The target, GTP cyclohydrolase 1 feedback regulatory protein, presented a chemically mixed site, in which acidic side chains, lysines and exposed backbone lay among hydrophobic groups. An antibody Fv had to cover the nonpolar surface without leaving buried polar groups unpaired. All structures and outcomes below were predicted by computation, and none was checked by experiment.

Target: MPYILVKGNLAPFVDNPFWKVSVSGLKSEDITQLERFSCEISNQVTVQYYKHPCVILTALEVLGYQVVASTTAGQNEFLWTMRKEFPEPEPDDGKLV

Starting Fv: VH: DVQLQESGPSLVKPSQTLSLTCSVTGDTSLVTYLSWIRKFPGNRLEYMGYVSDAGYTYYNPSLKSRISITRDTSKNQYYLDLNSVTTEDTATYYCANWNLDYWGQGTLVTVSA VL: DIVLTQSPATLSVTPGNSVSLSCRASQSIEYYLHWYQQKSHESPRLLIKYMLERESGIPSRFSGSGSGTDFTLSINSVETEDFGMYFCQQNEAKPRTFGGGTKLEIK

Predicted structure:
Amino acid sequence: MPYILVKGNLAPFVDNPFWKVSVSGLKSEDITQLERFSCEISNQVTVQYYKHPCVILTALEVLGYQVVASTTAGQNEFLWTMRKEFPEPEPDDGKLV
Amino acid sequence: DVQLQESGPSLVKPSQTLSLTCSVTGDTSLVTYLSWIRKFPGNRLEYMGYVSDAGYTYYNPSLKSRISITRDTSKNQYYLDLNSVTTEDTATYYCANWNLDYWGQGTLVTVSA
Amino acid sequence: DIVLTQSPATLSVTPGNSVSLSCRASQSIEYYLHWYQQKSHESPRLLIKYMLERESGIPSRFSGSGSGTDFTLSINSVETEDFGMYFCQQNEAKPRTFGGGTKLEIK
């Protein structure tokens, strides 16, 4: 997948873990290369890390992902859209009936 | 929900290869990494290693080149091979997911002449 | 390898009383410490992850505390279903390691 979605908090939570960063769309290769960070893997192909968003975003950039958009997603909840490469084929519109 | 189940022989002779299978049923998306853990007599637990759904592996250095963890994703089965076993490899063997929150029931393997 | 030392090895308690189980790490593991319960003839069950977070379905009488190298699992008002083995487990460094366990038994 060319895009991943990163969601995290910029104000620390009251107690440990202070930081929760969820990343959707990672491949197993990427997850393995980031295994130095403790994480949980969900059945929704979401990986949750427990480090400051800057730490996780920096590690993803080392893997070749680049932030292409950011937005707030709620109270103390920020979303970063990242992409590594654009391999998607062009849409097939040959079925105009 | 996901179910993990270990299977294989309960008795292995010294110097042979211990071979076990972990079968995964239910929501297999909960198991993108499959771990093997063993529990020795006396309640000592040892993390043995993992294989990912892309084929990446990690092996505990204590097992060095004796261990191999492989998978067949078409069957949702994962395999543990432990070479050149001794009586010290007698243990209950478990498979589990990456989070270690889903475990199989465990299978006791005795290494004895 | 990071060594996790659990104490006591065995803890006898009357139901209704409270207990504390200790886990000590050979080097700092920050808060990457998890607690498991294993009853006879069962597989390990995750109770608390990342030192403080109870897993879904775990009763509130279980709680964790500590930091760095010293960690505690507390069980308030022990119930008869709580007897069994308790293990701590770390994933700060590879390999992941487990403590030697504490057996919680009826007094």

Residues were numbered sequentially along each chain, without a standard antibody scheme.

## Variant 1

Mutating heavy-chain Trp98 to Tyr and light-chain Asn91 to Thr gave a predicted gain over the starting design. In CDR-H3, Tyr98 kept the packing against target Cys39 and Ile41 but traded a hydrogen bond to the Cys39 backbone for one to Glu35. In CDR-L3, Thr91 hydrogen-bonded to target Ser38, previously held through the Asn91 backbone. Their separate contributions were unresolved, and the pair became the incumbent.

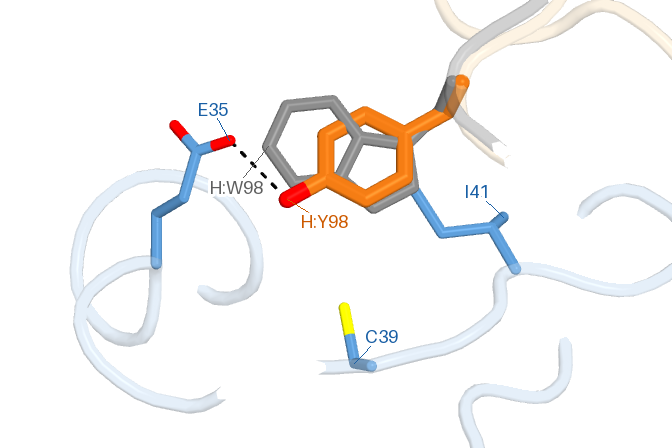
Heavy-chain Trp98 to Tyr near target Glu35, Cys39 and Ile41, with old side chains gray, new ones orange and target residues blue in all close-ups. Here and below, any dashes link polar atoms that lie close in one sampled model; the text goes by what most predictions agree on, which may be fewer bonds.

## Variant 2

Light-chain Tyr32 to Gln was predicted to destabilize the complex severely, and no reliable binding mode emerged. The CDR-L1 tyrosine had lain against target Ser38 and Lys51, hydrogen-bonding to Lys51 and the target Tyr50 backbone. A flexible amide probably could not replace the ring's flat surface.

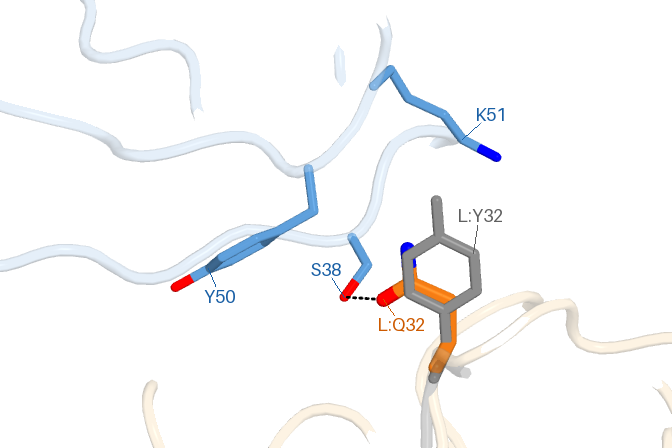
Light-chain Tyr32 to Gln beside target Ser38, Tyr50 and Lys51.

## Variant 3

With heavy-chain Ser52 to Lys and light-chain Tyr50 to Ile, the design ranked far lower and could not be placed with confidence. Ser52 had only grazed target Ser28, whereas the CDR-L2 tyrosine had covered target Ser38, Glu40 and Tyr50. Either losing that ring or accommodating a long lysine could have been responsible.

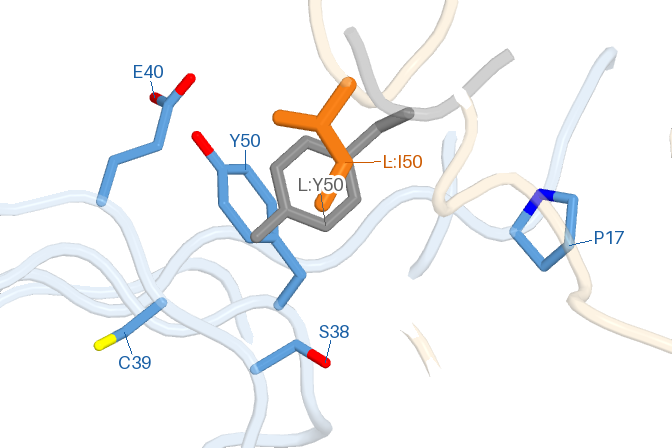
Light-chain Tyr50 to Ile with target Pro17, Ser38, Cys39, Glu40 and Tyr50.

## Variant 4

Heavy-chain Tyr98 to Asn produced a large predicted loss, leaving the binding geometry uncertain. Asparagine was presumably too short and polar to cover target Cys39 and Ile41 or reach Glu35 as tyrosine had.

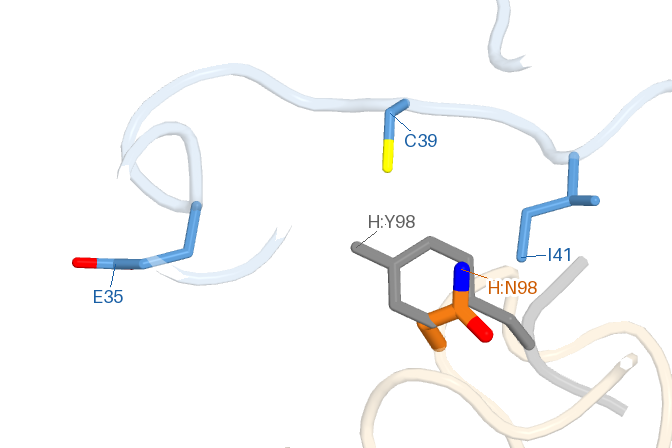
Heavy-chain Tyr98 to Asn near target Glu35, Cys39 and Ile41.

## Variant 5

Heavy-chain Ser29 to Tyr, Ser52 to Thr and Asn99 to Asp, together with light-chain Tyr32 to Phe, were expected to reduce affinity sharply. Positions 29 and 52 remained marginal contacts, and Phe32 kept its packing without the hydrogen bonds. Asp99 still bonded to the target Ile41 backbone but placed a negative charge against Glu40. Repulsion was a plausible cause, although no mutation was isolated.

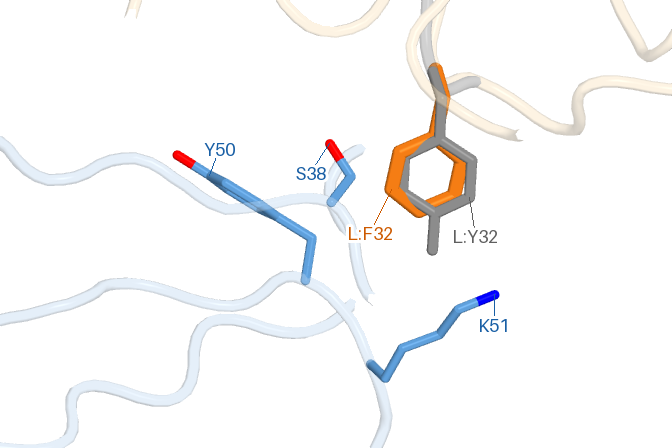
Light-chain Tyr32 to Phe beside target Ser38, Tyr50 and Lys51.

## Variant 6

The modelled interface deteriorated when heavy-chain Asp53 was mutated to Ile. This CDR-H2 residue brushed target Ser28 before and Gln44 afterwards, contacts too slight to explain the result.

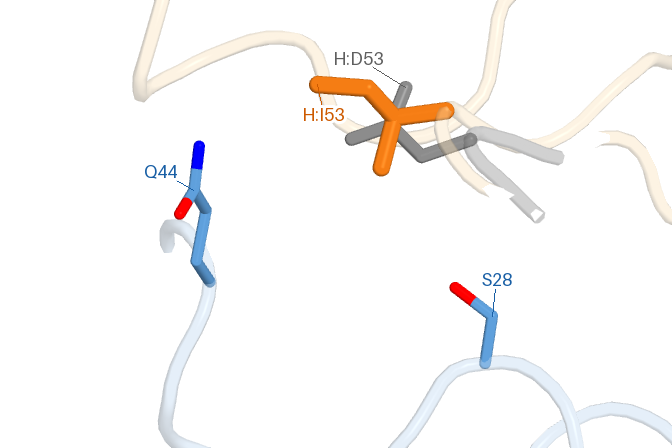
Heavy-chain Asp53 to Ile with target Ser28 and Gln44.

## Variant 7

Four heavy-chain mutations, Leu30 to Met, Tyr33 to Phe, Tyr50 to Lys and Tyr98 to Ile, ranked lower than the incumbent. Met30 lost contact with target Asn43, Phe33 gave up two hydrogen bonds, and Ile98 retained Ile41 but neither Cys39 nor Glu35. A new salt bridge from Lys50 to target Glu35 apparently did not compensate.

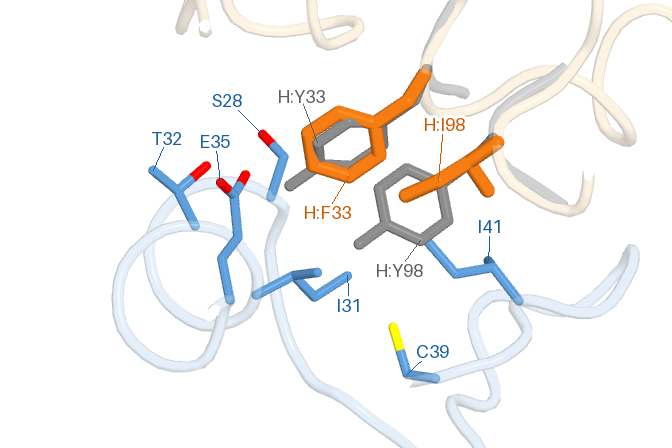
Heavy-chain Tyr33 to Phe and Tyr98 to Ile among target Ser28, Ile31, Thr32, Glu35, Cys39 and Ile41.

## Variant 8

Alone, heavy-chain Tyr33 to Phe was expected to enhance affinity, and it was carried forward. The CDR-H1 ring lost hydrogen bonds to target Thr32 and the Ser28 backbone but packed against Ser28, Ile31 and Ile41. In this largely nonpolar setting, the hydroxyl may have cost more to desolvate than its bonds returned. The loss in variant 7 therefore probably arose among the other mutations.

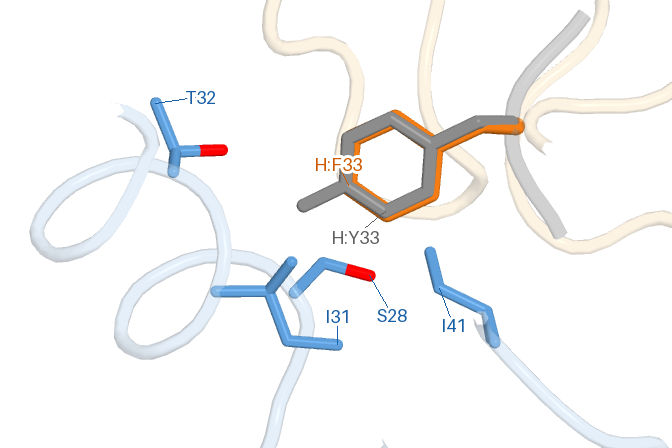
Heavy-chain Tyr33 to Phe against target Ser28, Ile31, Thr32 and Ile41.

## Variant 9

A large predicted loss followed light-chain Tyr50 to Gly and Glu53 to Trp. Neither new CDR-L2 residue held a persistent contact. The tyrosine's packing and hydrogen bonds around target Ser38 and Cys39 disappeared, as did the salt bridge from Glu53 to target Lys20, so either change could have mattered.

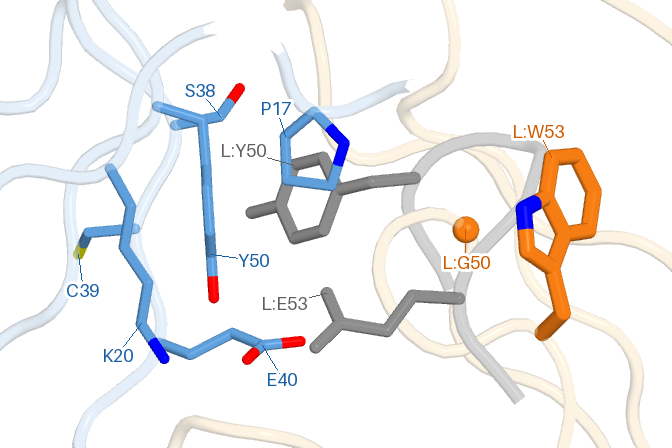
Light-chain Tyr50 to Gly and Glu53 to Trp with target Pro17, Lys20, Ser38, Cys39, Glu40 and Tyr50.

## Variant 10

Light-chain Glu30 to Pro and Leu52 to Phe made the modelled interface deteriorate markedly. Pro30 formed a backbone hydrogen bond to target Asn16, but the salt bridge to Lys51 was gone. Phe52 did not keep the leucine's contacts with target Asp15 and Asn16. Packing against target Glu40 also diminished, suggesting a wider shift.

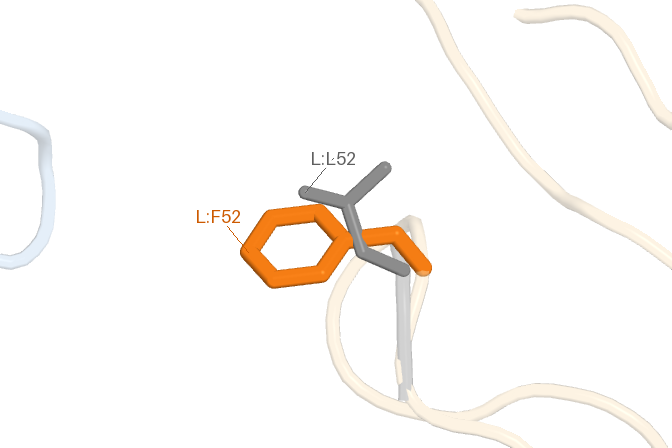
Light-chain Leu52 to Phe, with the old binder laid onto the new pose and no target residue close enough to draw.

## Variant 11

Heavy-chain Thr32 to Ser and Tyr56 to Asn, combined with light-chain Tyr32 to Phe and Lys94 to Met, were predicted to stabilize the complex. Ser32 stayed peripheral, while Asn56 added a hydrogen bond to the target Glu29 backbone and packing on target Thr32. Phe32 exchanged hydrogen bonds for broader packing across target Ser38, Tyr50 and Lys51, and Met94 lay against target Glu35 without the former salt bridge. Light-chain Tyr31 also gained contacts with target Phe18 and Trp19. No single mutation could be credited, and all four entered the incumbent.

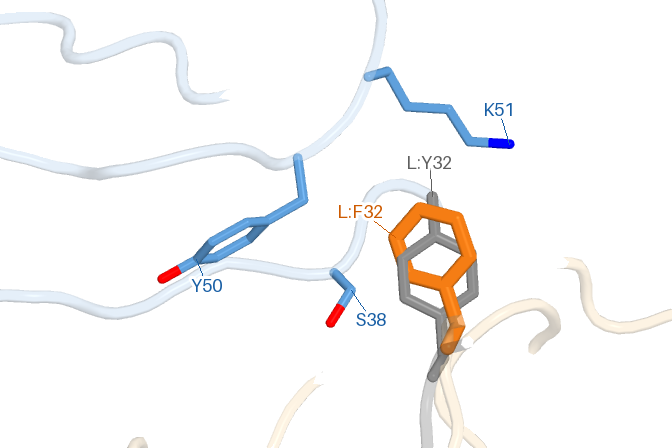
Light-chain Tyr32 to Phe next to target Ser38, Tyr50 and Lys51.

## Variant 12

Heavy-chain Phe33 to Leu with light-chain Tyr31 to His was expected to reduce affinity. Leu33 only skimmed the surface that phenylalanine had covered. Tyr31 had spanned target Asn16, Pro17 and Phe18 and hydrogen-bonded to the backbones of target Trp19 and Tyr50, whereas His31 kept only Phe18. Both replacements seemed too small.

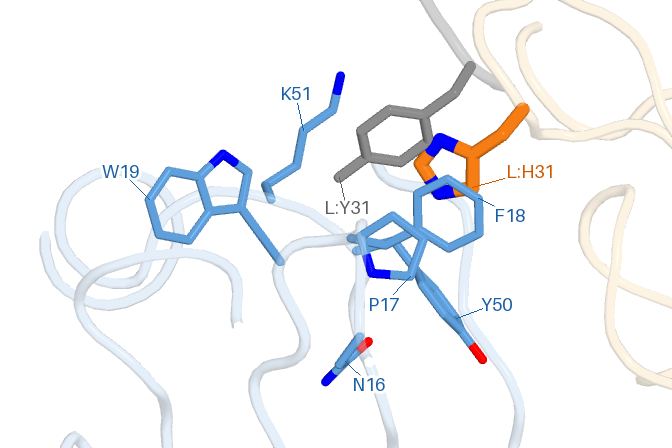
Light-chain Tyr31 to His with target Asn16, Pro17, Phe18, Trp19, Tyr50 and Lys51.

## Variant 13

Light-chain Tyr31 to Gln gave a predicted loss. Like histidine, glutamine retained only target Phe18, and light-chain Tyr50 again lost its packing on target Pro17 and Ser38. The position appeared to need tyrosine's combination of ring surface and distant hydroxyl.

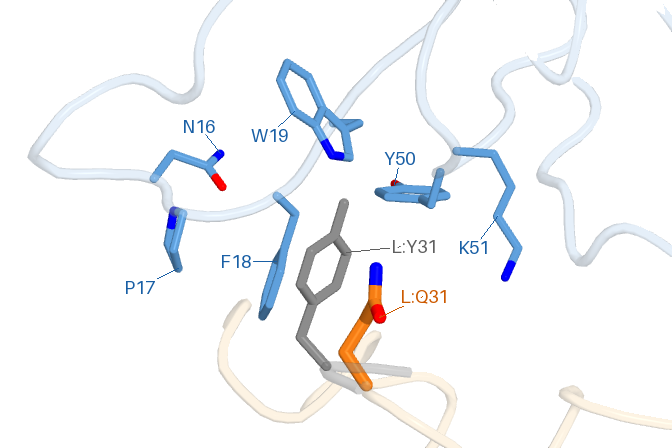
Light-chain Tyr31 to Gln with target Asn16, Pro17, Phe18, Trp19, Tyr50 and Lys51.

## Variant 14

Heavy-chain Leu30 to Tyr and Asn99 to His, plus light-chain His34 to Leu and Arg96 to Leu, ranked far lower and yielded no dependable model of the complex. Leu30 and His34 had made little or no contact. Asn99 and Arg96 had hydrogen-bonded to the backbone at target Ile41 and Glu35, respectively, making them candidate causes.

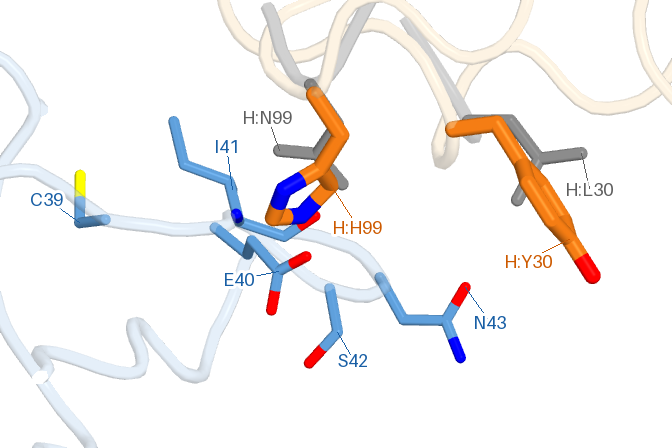
Heavy-chain Asn99 to His and Leu30 to Tyr, laid onto the earlier design's pose, near target Cys39, Glu40, Ile41, Ser42 and Asn43.

## Variant 15

Heavy-chain Tyr58 to Leu left predicted affinity essentially unchanged and was not retained. Both side chains packed against target Glu35, suggesting that this CDR-H2 contact did not require a ring.

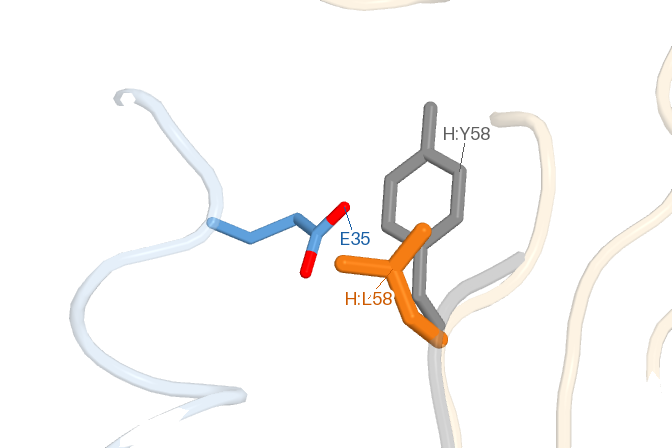
Heavy-chain Tyr58 to Leu beside target Glu35.

## Variant 16

Light-chain Arg96 to Gln ranked level with the incumbent, which was kept. The CDR-L3 hydrogen bond to the target Glu35 backbone vanished without replacement. It thus appeared dispensable, and its loss alone was unlikely to explain variant 14.

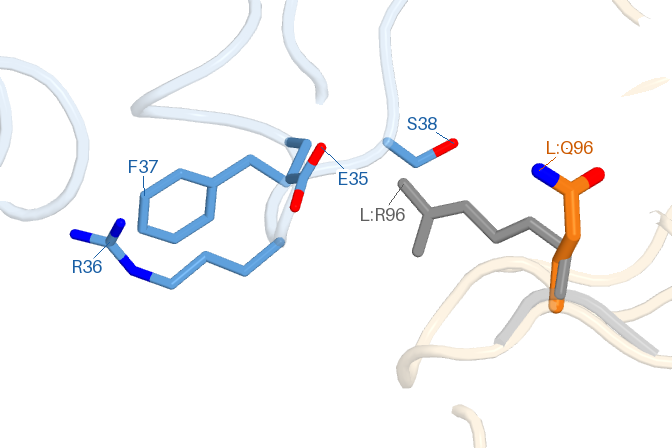
Light-chain Arg96 to Gln near target Glu35, Arg36, Phe37 and Ser38.

## Variant 17

Heavy-chain Phe33 to Trp, Ser52 to Ala and Tyr98 to Arg, with light-chain Tyr31 to Asp, were predicted to destabilize the complex greatly, and no credible docked arrangement remained. Three aromatic contacts changed at once. Crowding near target Ile31, charge against Ile41 and lost coverage of Pro17 were all possible causes.

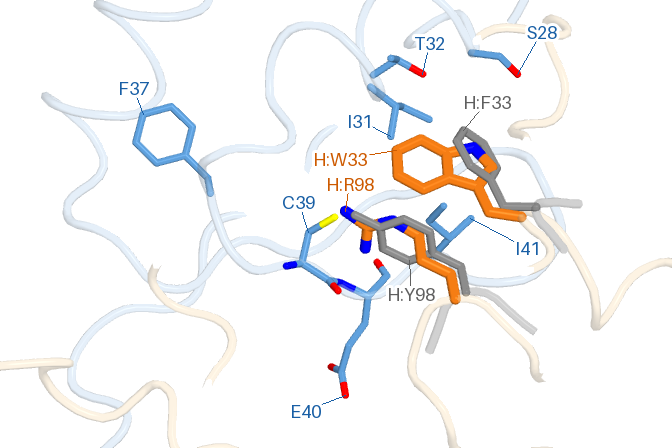
Heavy-chain Phe33 to Trp and Tyr98 to Arg, laid onto the earlier design's pose, among target Ser28, Ile31, Thr32, Phe37, Cys39, Glu40 and Ile41.

## Overall design and site preferences

Variant 11, which combined its own mutations with those of variants 1 and 8, was the best design. It ranked far higher than the start, with a confidently modelled interface.

Final Fv: VH: DVQLQESGPSLVKPSQTLSLTCSVTGDTSLVSFLSWIRKFPGNRLEYMGYVSDAGNTYYNPSLKSRISITRDTSKNQYYLDLNSVTTEDTATYYCANYNLDYWGQGTLVTVSA VL: DIVLTQSPATLSVTPGNSVSLSCRASQSIEYFLHWYQQKSHESPRLLIKYMLERESGIPSRFSGSGSGTDFTLSINSVETEDFGMYFCQQTEAMPRTFGGGTKLEIK

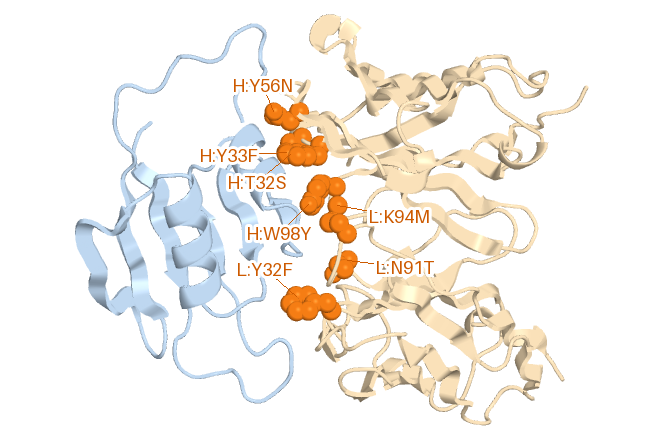
The final complex, with the target pale blue, the binder pale orange and side chains differing from the start as orange spheres.

The predictions favored an interface carried by aromatic rings. On the heavy chain, these were Phe33 over target Ile31 and Ile41, and Tyr98 over Cys39 and Ile41. On the light chain, they were Tyr31 along target Asn16 to Trp19, a ring at position 32 against Ser38 and Lys51, and probably Tyr50 over Ser38 and Glu40. Hydroxyls appeared selectively useful: valuable at light-chain 31, optional at light-chain 32 and better omitted at heavy-chain 33.

The higher-ranking designs also kept neutral heavy-chain Asn99 beside target Glu40, and light-chain Glu30 and Glu53 opposite target Lys51 and Lys20, although these were only altered in combinations. Heavy-chain 58 and light-chain 96 tolerated the single substitutions tried. The models argued against replacing the central rings with smaller or charged side chains, against isoleucine at heavy-chain 53 and, more tentatively, against a negative charge next to target Glu40.